# Mutating a nanobody against ribosomal protein S6

The target was 30S ribosomal protein S6 from Mucoromycota.

Target sequence: MVFYELFCISRTRLVEANLKDLVKQTSLIVMNKGGVVRNLKPMGEKQLPYRIRKHQEYHVQGYQWLMQFDANPTVVNEINKKLKIDPRVLRHAVIRLGSKLEDVVVSAEKTGTRV

Starting nanobody, numbered sequentially along the chain: EVQLVESGGGVVQPGRSLRLSCAASGFTISSYSSHWVRQAPGKGLEWIGNINRKGKRRYNPSLKSLVTISRDDSTNTLYLQMNSLRAEDTAIYYCARSLFDFDDVAIAYWGKGTLVTVSS

This is the structural model for those sequences.
């Protein structure tokens, strides 16, 4: 298991249910292989620093969202394949945050009685 | 204050069954998705499964035949039933709650864990 962060830019004008479906399908790729989704952060609609041409259209805005997850490297390949062809996705990147046992072990202080 | 407290861990012989409990406080357990996650010694986290607000259960396919997740809303308690335990099932077992009530995948609140040791 390795700790990763997915950053994703989705096209604008998605019905909320459709965006949630994209996020859920991506999360299920992780969980169906025994991985753990630690965090999902919707970051909202933002101007892109440059226009993006994707699926034969130019885009100047996108919905940005982030997922932090634990998975084996083969899961990242599946995520990349899915998001590359999904018409709702403009850009994505997966970065590795950690692979050491300390980076993936949940401590009692992090999981205990926090609000 | 959101709290999750696992119990029911201990030493158990191979081939036996064990039920873990998770007492929830500070929130209504049926209002969020709840998860079980384990960590074997020297290994990373492994998602076991969840139960969402509507009571729909999802499982890690590799564990699906060995585990059952249930929830008792009257006692605000989550359960994990494990059958046909093997030495490789030795782990700390965590109960966890989703970050938001509308989200059934992201985990934010974790219990302290309960140790299950499967040993002859």
């Amino acid at each position: 298991m390795v700790f990763y962060e997915l950053f994703c830019i989705s096209r604008t004008r998605l019905v909320e249910a459709n965006l949630k479906d994209l996020v859920k399908q991506t999360s299920l790729i992780v969980m169906n292989k025994g991985g753990v989704v630690r965090n999902l952060k919707p970051m909202g609609e933002k101007q892109l620093p440059y226009r993006i041409r994707k699926h034969q259209e130019y885009h100047v805005q996108g919905y940005q969202w982030l997922m932090q997850f634990d998975a084996n490297p083969t899961v990242v390949n599946e995520i990349n394949k899915k998001l590359k062809i999904d018409p709702r996705v403009l850009r994505h990147a997966v970065i590795r945050l950690g692979s050491k046992l300390e980076d993936v072990v949940v401590s009692a202080e992090k999981t205990g009685t926090r609000v | 204050e959101v709290q999750l407290v696992e119990s029911g861990g201990g030493v158990v012989q191979p081939g036996r069954s064990l039920r873990l409990s998770c007492a929830a406080s500070g929130f209504t357990i049926s209002s969020y998705s709840s998860h079980w996650v384990r960590q074997a010694p020297g290994k990373g986290l492994e998602w076991i499964g969840n139960i969402n607000r509507k009571g729909k259960r999802r499982y890690n396919p590799s564990l699906k035949s060995l585990v059952t997740i249930s929830r008792d809303d009257s006692t605000n308690t989550l359960y994990l039933q494990m059958n046909s335990l093997r030495a490789e099932d030795t782990a700390i077992y965590y109960c966890a709650r989703s970050l938001f009530d509308f989200d059934d995948v992201a985990i934010a609140y974790w219990g302290k864990g309960t140790l299950v040791t499967v040993s002859s």

Nothing here was measured: every structure and every effect on binding came from computational prediction.

## Round 1: R58K and I107L

The predicted effect of R58K and I107L on affinity was detrimental compared with the starting design, the first reference. In the binder, R58 of CDR2 had rested on target L28, close to the like charge of target K24, while I107 of CDR3 made a backbone hydrogen bond with target V37. Both mutations were conservative, yet the variant could not be placed reliably, leaving no new contacts to explain the loss.

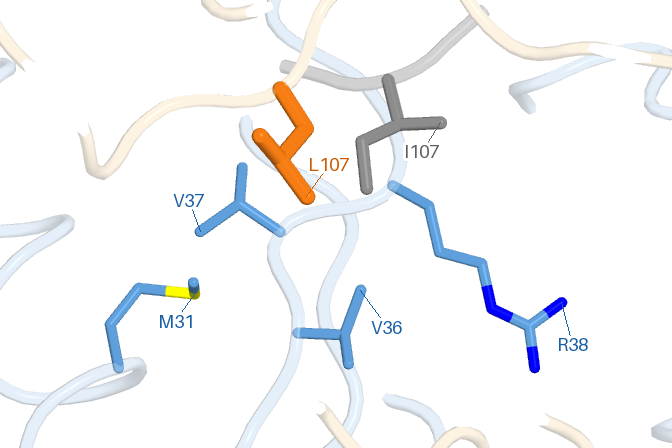
I107L beside target M31, V36, V37 and R38, with the old side chain gray, the new one orange and target residues blue. Here and below, any dashes link polar atoms that lie close in one sampled model; a bond that most other predictions lack is treated as absent in the text.

## Round 2: R58Q and D104Y

Against the target, the R58Q and D104Y variant was predicted to perform worse than the reference. Glutamine removed a positive charge near target K24, but tyrosine removed the CDR3 carboxylate that had formed a salt bridge with that lysine. The trade may have been a poor one, though the new pose was too uncertain to tell.

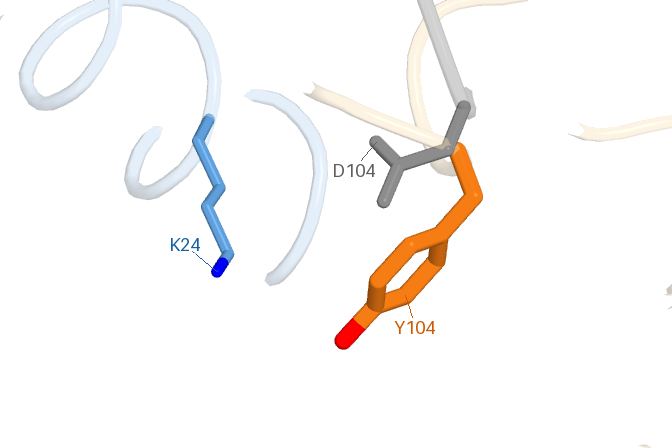
D104Y shown with target K24.

## Round 3: A106P and Y109R

When it came to A106P and Y109R, modelled binding got worse. In CDR3, A106 had sat against target N39 and L40, while Y109 only grazed the target's C-terminal tail. No dependable complex emerged. Proline may have distorted the backbone next to the hydrogen bond made by binder I107.

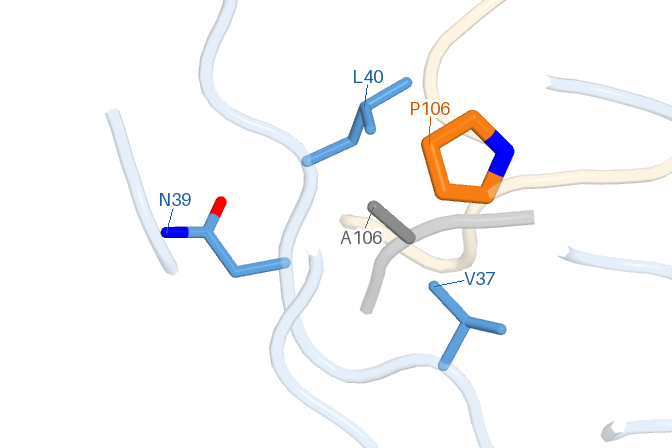
A106P beside target V37, N39 and L40.

## Round 4: R58A and D104Q

The computed effect of R58A and D104Q on affinity was unfavorable. Alanine removed most of the side chain that had lain on target L28, and neutral glutamine could not keep the salt bridge to target K24. Either loss could have contributed to the poorly defined pose that followed.

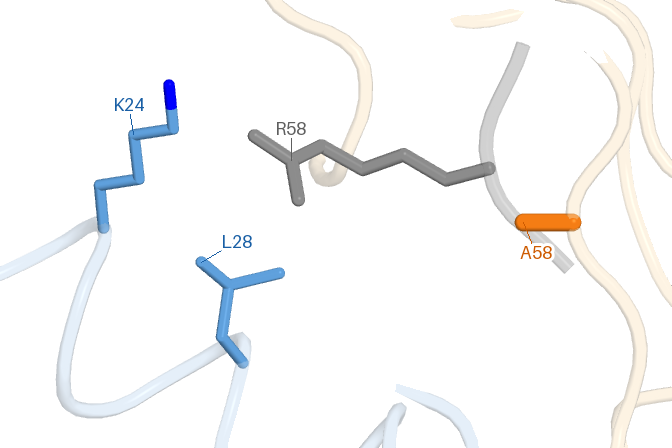
R58A near target K24 and L28.

## Round 5: R58H and A106W

The R58H and A106W variant fared worse than the reference in the prediction. Histidine offered less reach toward target L28, and tryptophan may have been too bulky where alanine had met target N39 and L40. The binder found no convincing placement, and the starting design remained the reference.

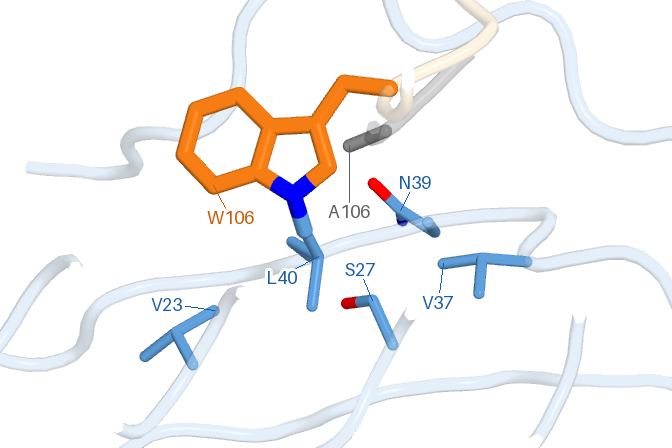
A106W among target V23, S27, V37, N39 and L40.

## Round 6: L99E and D103T

With L99E and D103T, predicted binding got much better. In CDR3, D103 had only brushed target L40, whereas T103 settled against target V23 and L40. Binder L99 had skimmed target N39 and L40, and E99 made no lasting contact. Elsewhere, binder F102 gained contact with target V23, and framework V37 with target V36.

Threonine plausibly suited this nonpolar patch better than aspartate, but replacing the leucine might equally have let the loop reseat. Both mutations entered the new reference.

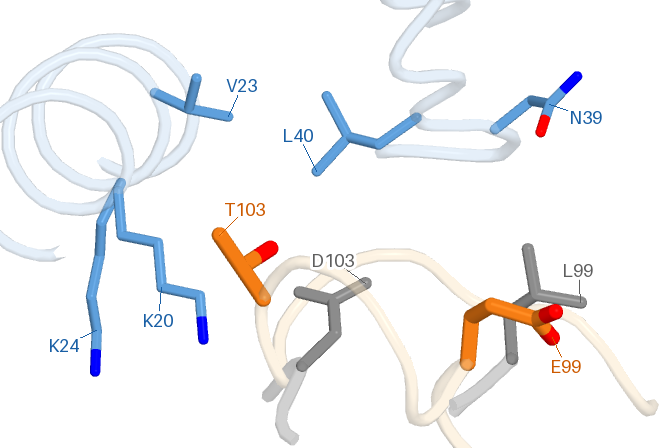
D103T and L99E with target K20, V23, K24, N39 and L40.

## Round 7: F102L and I107D

The expected effect of F102L and I107D on affinity was strongly detrimental. Binder F102 had spanned target V23 and P42, and leucine offered less surface to do so. Aspartate put a charge where the binder's backbone paired with target V37, probably a costly place to shed water. No trustworthy pose was available to check either idea.

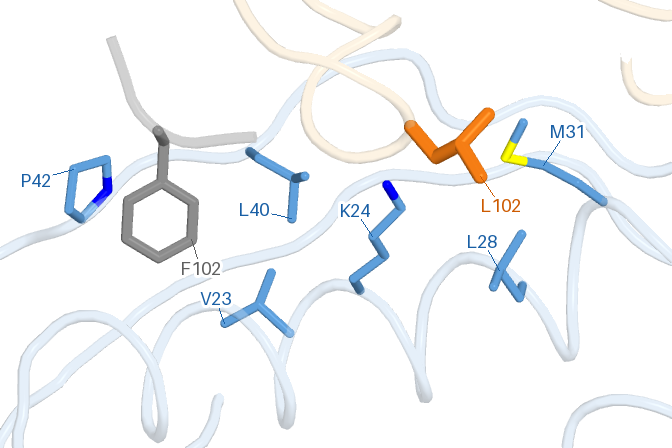
F102L, laid onto the earlier design's pose, with target V23, K24, L28, M31, L40 and P42.

## Round 8: E99L, T103D, V105K and I107L

Against the target, the variant with E99L, T103D, V105K and I107L was predicted to perform far worse than the reference. It undid round 6, altered binder I107 again, and put lysine where binder V105 had touched target S27 and M31. That charge may have been unwelcome near target K24, but the complex was ill defined and the causes could not be separated.

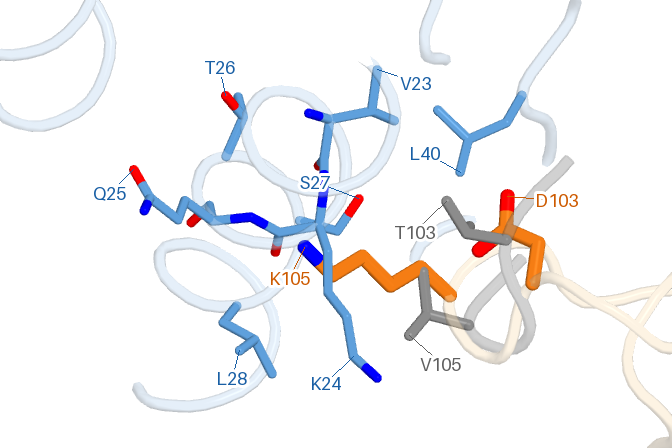
V105K and T103D, laid onto the earlier design's pose, with target V23 through L28 and L40.

## Round 9: R57I and T103D

As for R57I and T103D, modelled binding stayed about where it was. Position 57 in CDR2 had no persistent contact with either side chain. Aspartate gave up the threonine's contacts with target V23 and L40, and binder A106 lost target N39, while binder D104 gained packing against target K24.

The threonine's contacts thus looked dispensable, hinting that L99E had mattered in round 6, unless R57I was compensating here. The reference kept R57 and T103.

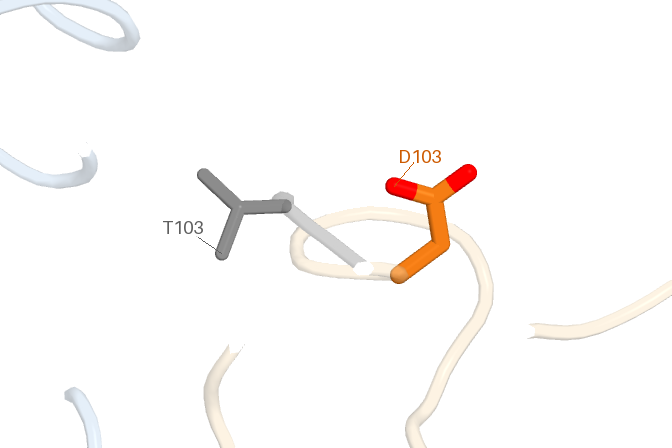
T103D, with the old binder laid onto the new pose and no target residue near enough to draw.

## Round 10: H35M and I107Y

The predicted effect of H35M and I107Y on affinity was severely harmful. H35 in CDR1 had made only glancing contact with target M31. Tyrosine could in principle have kept the backbone bond from binder position 107 to target V37, but its ring may have crowded that pairing. The resulting pose was unreliable.

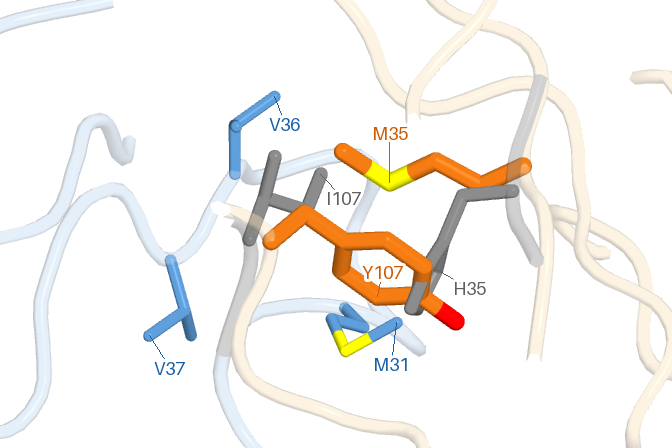
I107Y and H35M beside target M31, V36 and V37.

## Round 11: F102T and V105E

The F102T and V105E variant was computed to bind far worse than the reference. Threonine removed the ring that had covered target V23 and P42, and glutamate brought a charge to the valine's site on target S27 and M31. Losing nonpolar surface at both sites may explain why no clear binding mode remained.

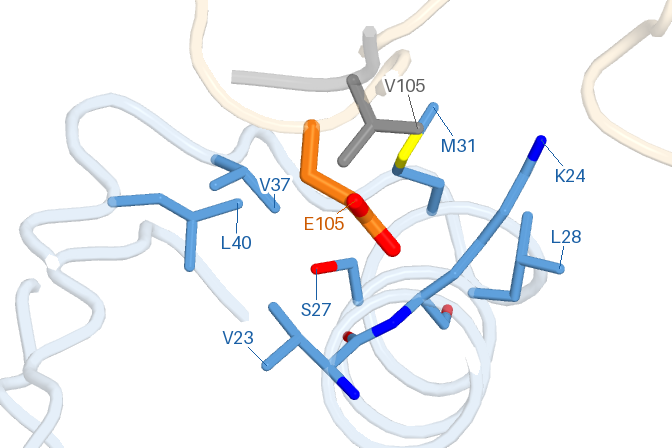
V105E, laid onto the earlier design's pose, with target V23, K24, S27, L28, M31, V37 and L40.

## Round 12: R58S, F102V, A106L and I107T

When it came to R58S, F102V, A106L and I107T, predicted binding got much worse. The binder side chains facing target L28, V23 and P42 shrank, the one facing target N39 and L40 grew, and the residue paired with target V37 became polar. The fit probably suffered in several places, and the binder's position was left uncertain.

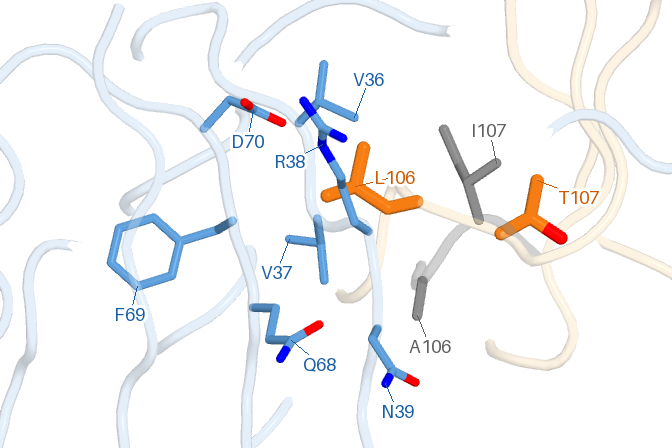
A106L and I107T, laid onto the earlier design's pose, with target V36 through N39 and Q68 through D70.

## Round 13: N50S, F102L, A106R and I107Q

The modelled effect of N50S, F102L, A106R and I107Q on affinity was strongly detrimental. N50 in CDR2 had scarcely reached target M31, so the CDR3 mutations were the likelier causes. They removed the ring on target V23 and P42 and set long polar side chains along the target's V37 to L40 strand. No credible pose resulted.

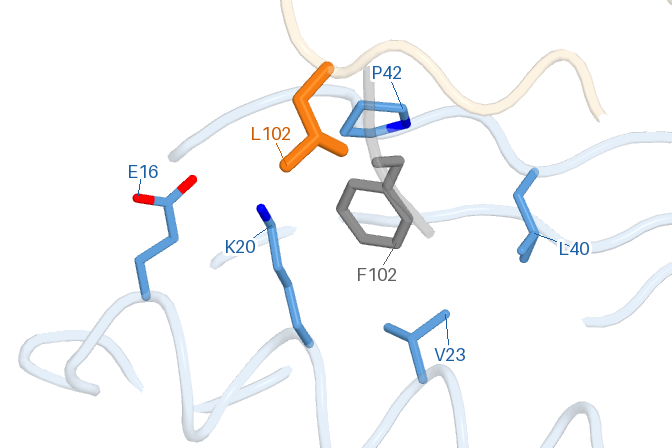
F102L, laid onto the earlier design's pose, with target E16, K20, V23, L40 and P42.

## Round 14: H35V, R58D, V105F and A106I

Against the target, the variant with H35V, R58D, V105F and A106I was expected to perform far worse than the reference. It changed both binder residues 35 and 105 beside target M31, reversed the charge over target L28, and added bulk against target N39 and L40. Without a settled pose, the contacts could not show which mutation was responsible.

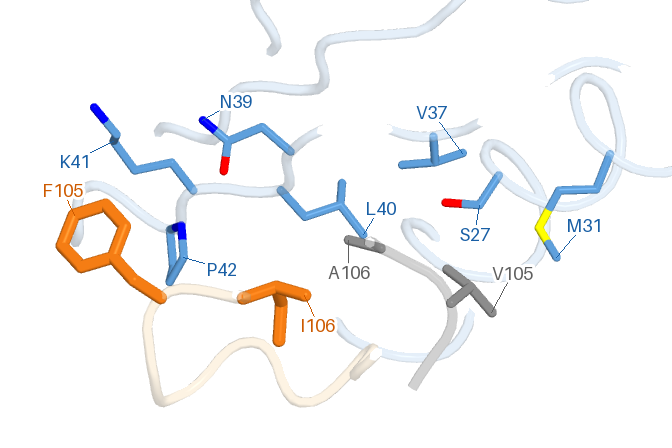
V105F and A106I, laid onto the earlier design's pose, with target S27, M31, V37 and N39 through P42.

## Round 15: R57T, E99G, F102W and V105Y

With R57T, E99G, F102W and V105Y, predicted binding got better. Binder W102 kept target V23 and P42 and extended to target L19, K20 and Y63. Binder Y105 kept target S27 and M31 and added K24 and L28 on the same helix. Binder positions 57 and 99 had no stable contact before or after.

Elsewhere, binder D101 gained a salt bridge with target K20, framework W110 exchanged target V106 for A108, and binder T103 lost target V23. The larger rings probably helped by covering nonpolar side chains and lysine stems along the helix, although glycine may also have eased the loop's conformation. All four mutations were carried into the new reference.

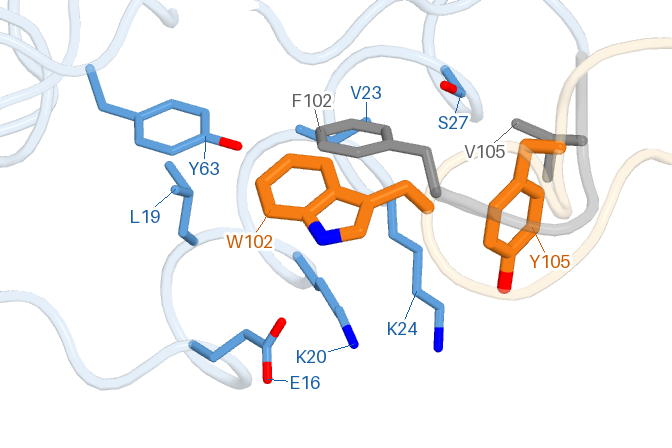
F102W and V105Y with target E16, L19, K20, V23, K24, S27 and Y63.

## Round 16: R53K and S98G

Essentially no effect on affinity was predicted for R53K and S98G. Neither position, in CDR2 and CDR3 respectively, engaged the target consistently before or after, which likely explains the tolerance. Binder W102 lost its contact with target L19 at no evident cost. The reference was unchanged.

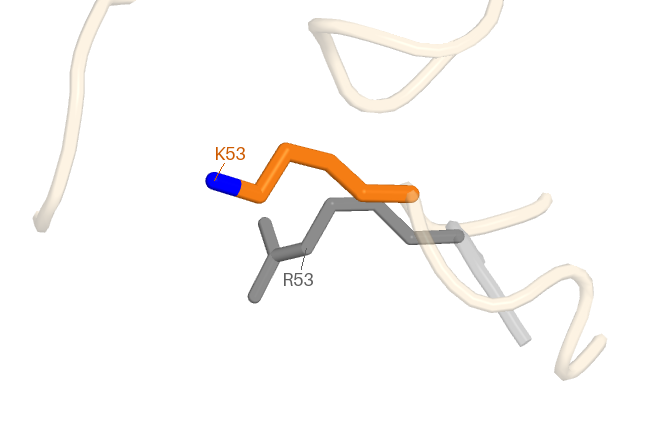
R53K, with no target residue close enough to draw.

## Round 17: R58Y and T103L

The R58Y and T103L variant was predicted to perform worse than the reference. Binder L103 touched target L40 as threonine had, but binder Y58 failed to keep the arginine's contact with target L28, and framework W110 lost target A108. That pointed toward R58Y without isolating it, and neither mutation was kept.

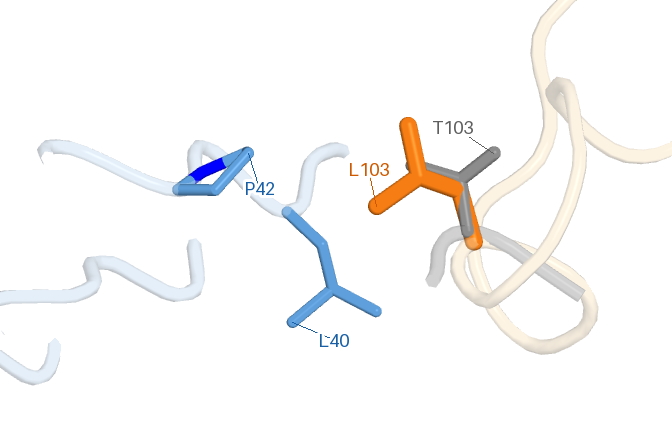
T103L beside target L40 and P42.

## The final design: R57T, L99G, F102W, D103T and V105Y

The best design came from round 15. It was predicted to bind far better than the starting nanobody, with a confidently modelled interface.

Final sequence: EVQLVESGGGVVQPGRSLRLSCAASGFTISSYSSHWVRQAPGKGLEWIGNINRKGKTRYNPSLKSLVTISRDDSTNTLYLQMNSLRAEDTAIYYCARSGFDWTDYAIAYWGKGTLVTVSS

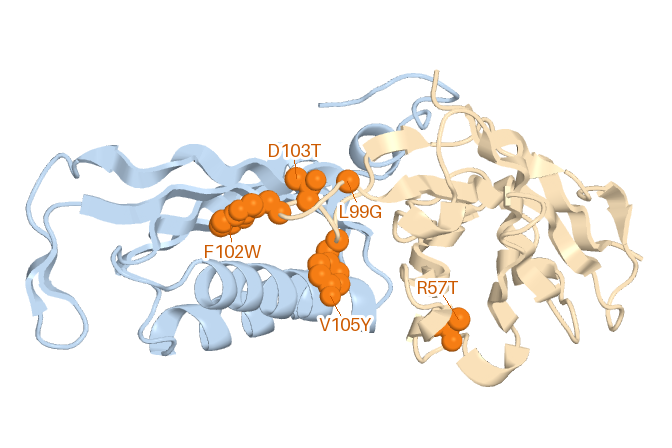
The whole final complex, with the target pale blue, the binder pale orange and side chains that differ from the start as orange spheres.

## What this target wants from a binder

The predictions favored a CDR3 that engaged both a target helix and the neighboring strand. On the helix side, they favored large aromatics, introduced together: binder W102 around target V23, and binder Y105 from target K24 to M31. Binder D101 supplied an acidic partner for target K20, although it also lay near target E16.

Along the strand, they favored a small alanine at binder position 106 and isoleucine at 107, whose backbone bonded to target V37. Outside CDR3, they favored keeping binder R58 on target L28. The framework carried much of the rest: binder V37, L45 and W110 met target V36, binder P61 met target N32, and binder W47 lay on target M31 and made a backbone bond with target G34.

Binder positions 53, 57 and 98 tolerated the mutations tried, 99 accepted glutamate or glycine, and 103 accepted threonine or aspartate. The predictions argued against smaller, nonaromatic residues at 102, charge at 105, proline or added bulk at 106, and replacing R58 or I107. Each of those changes came with other mutations, so these cautions rest on recurring patterns and remain inferences.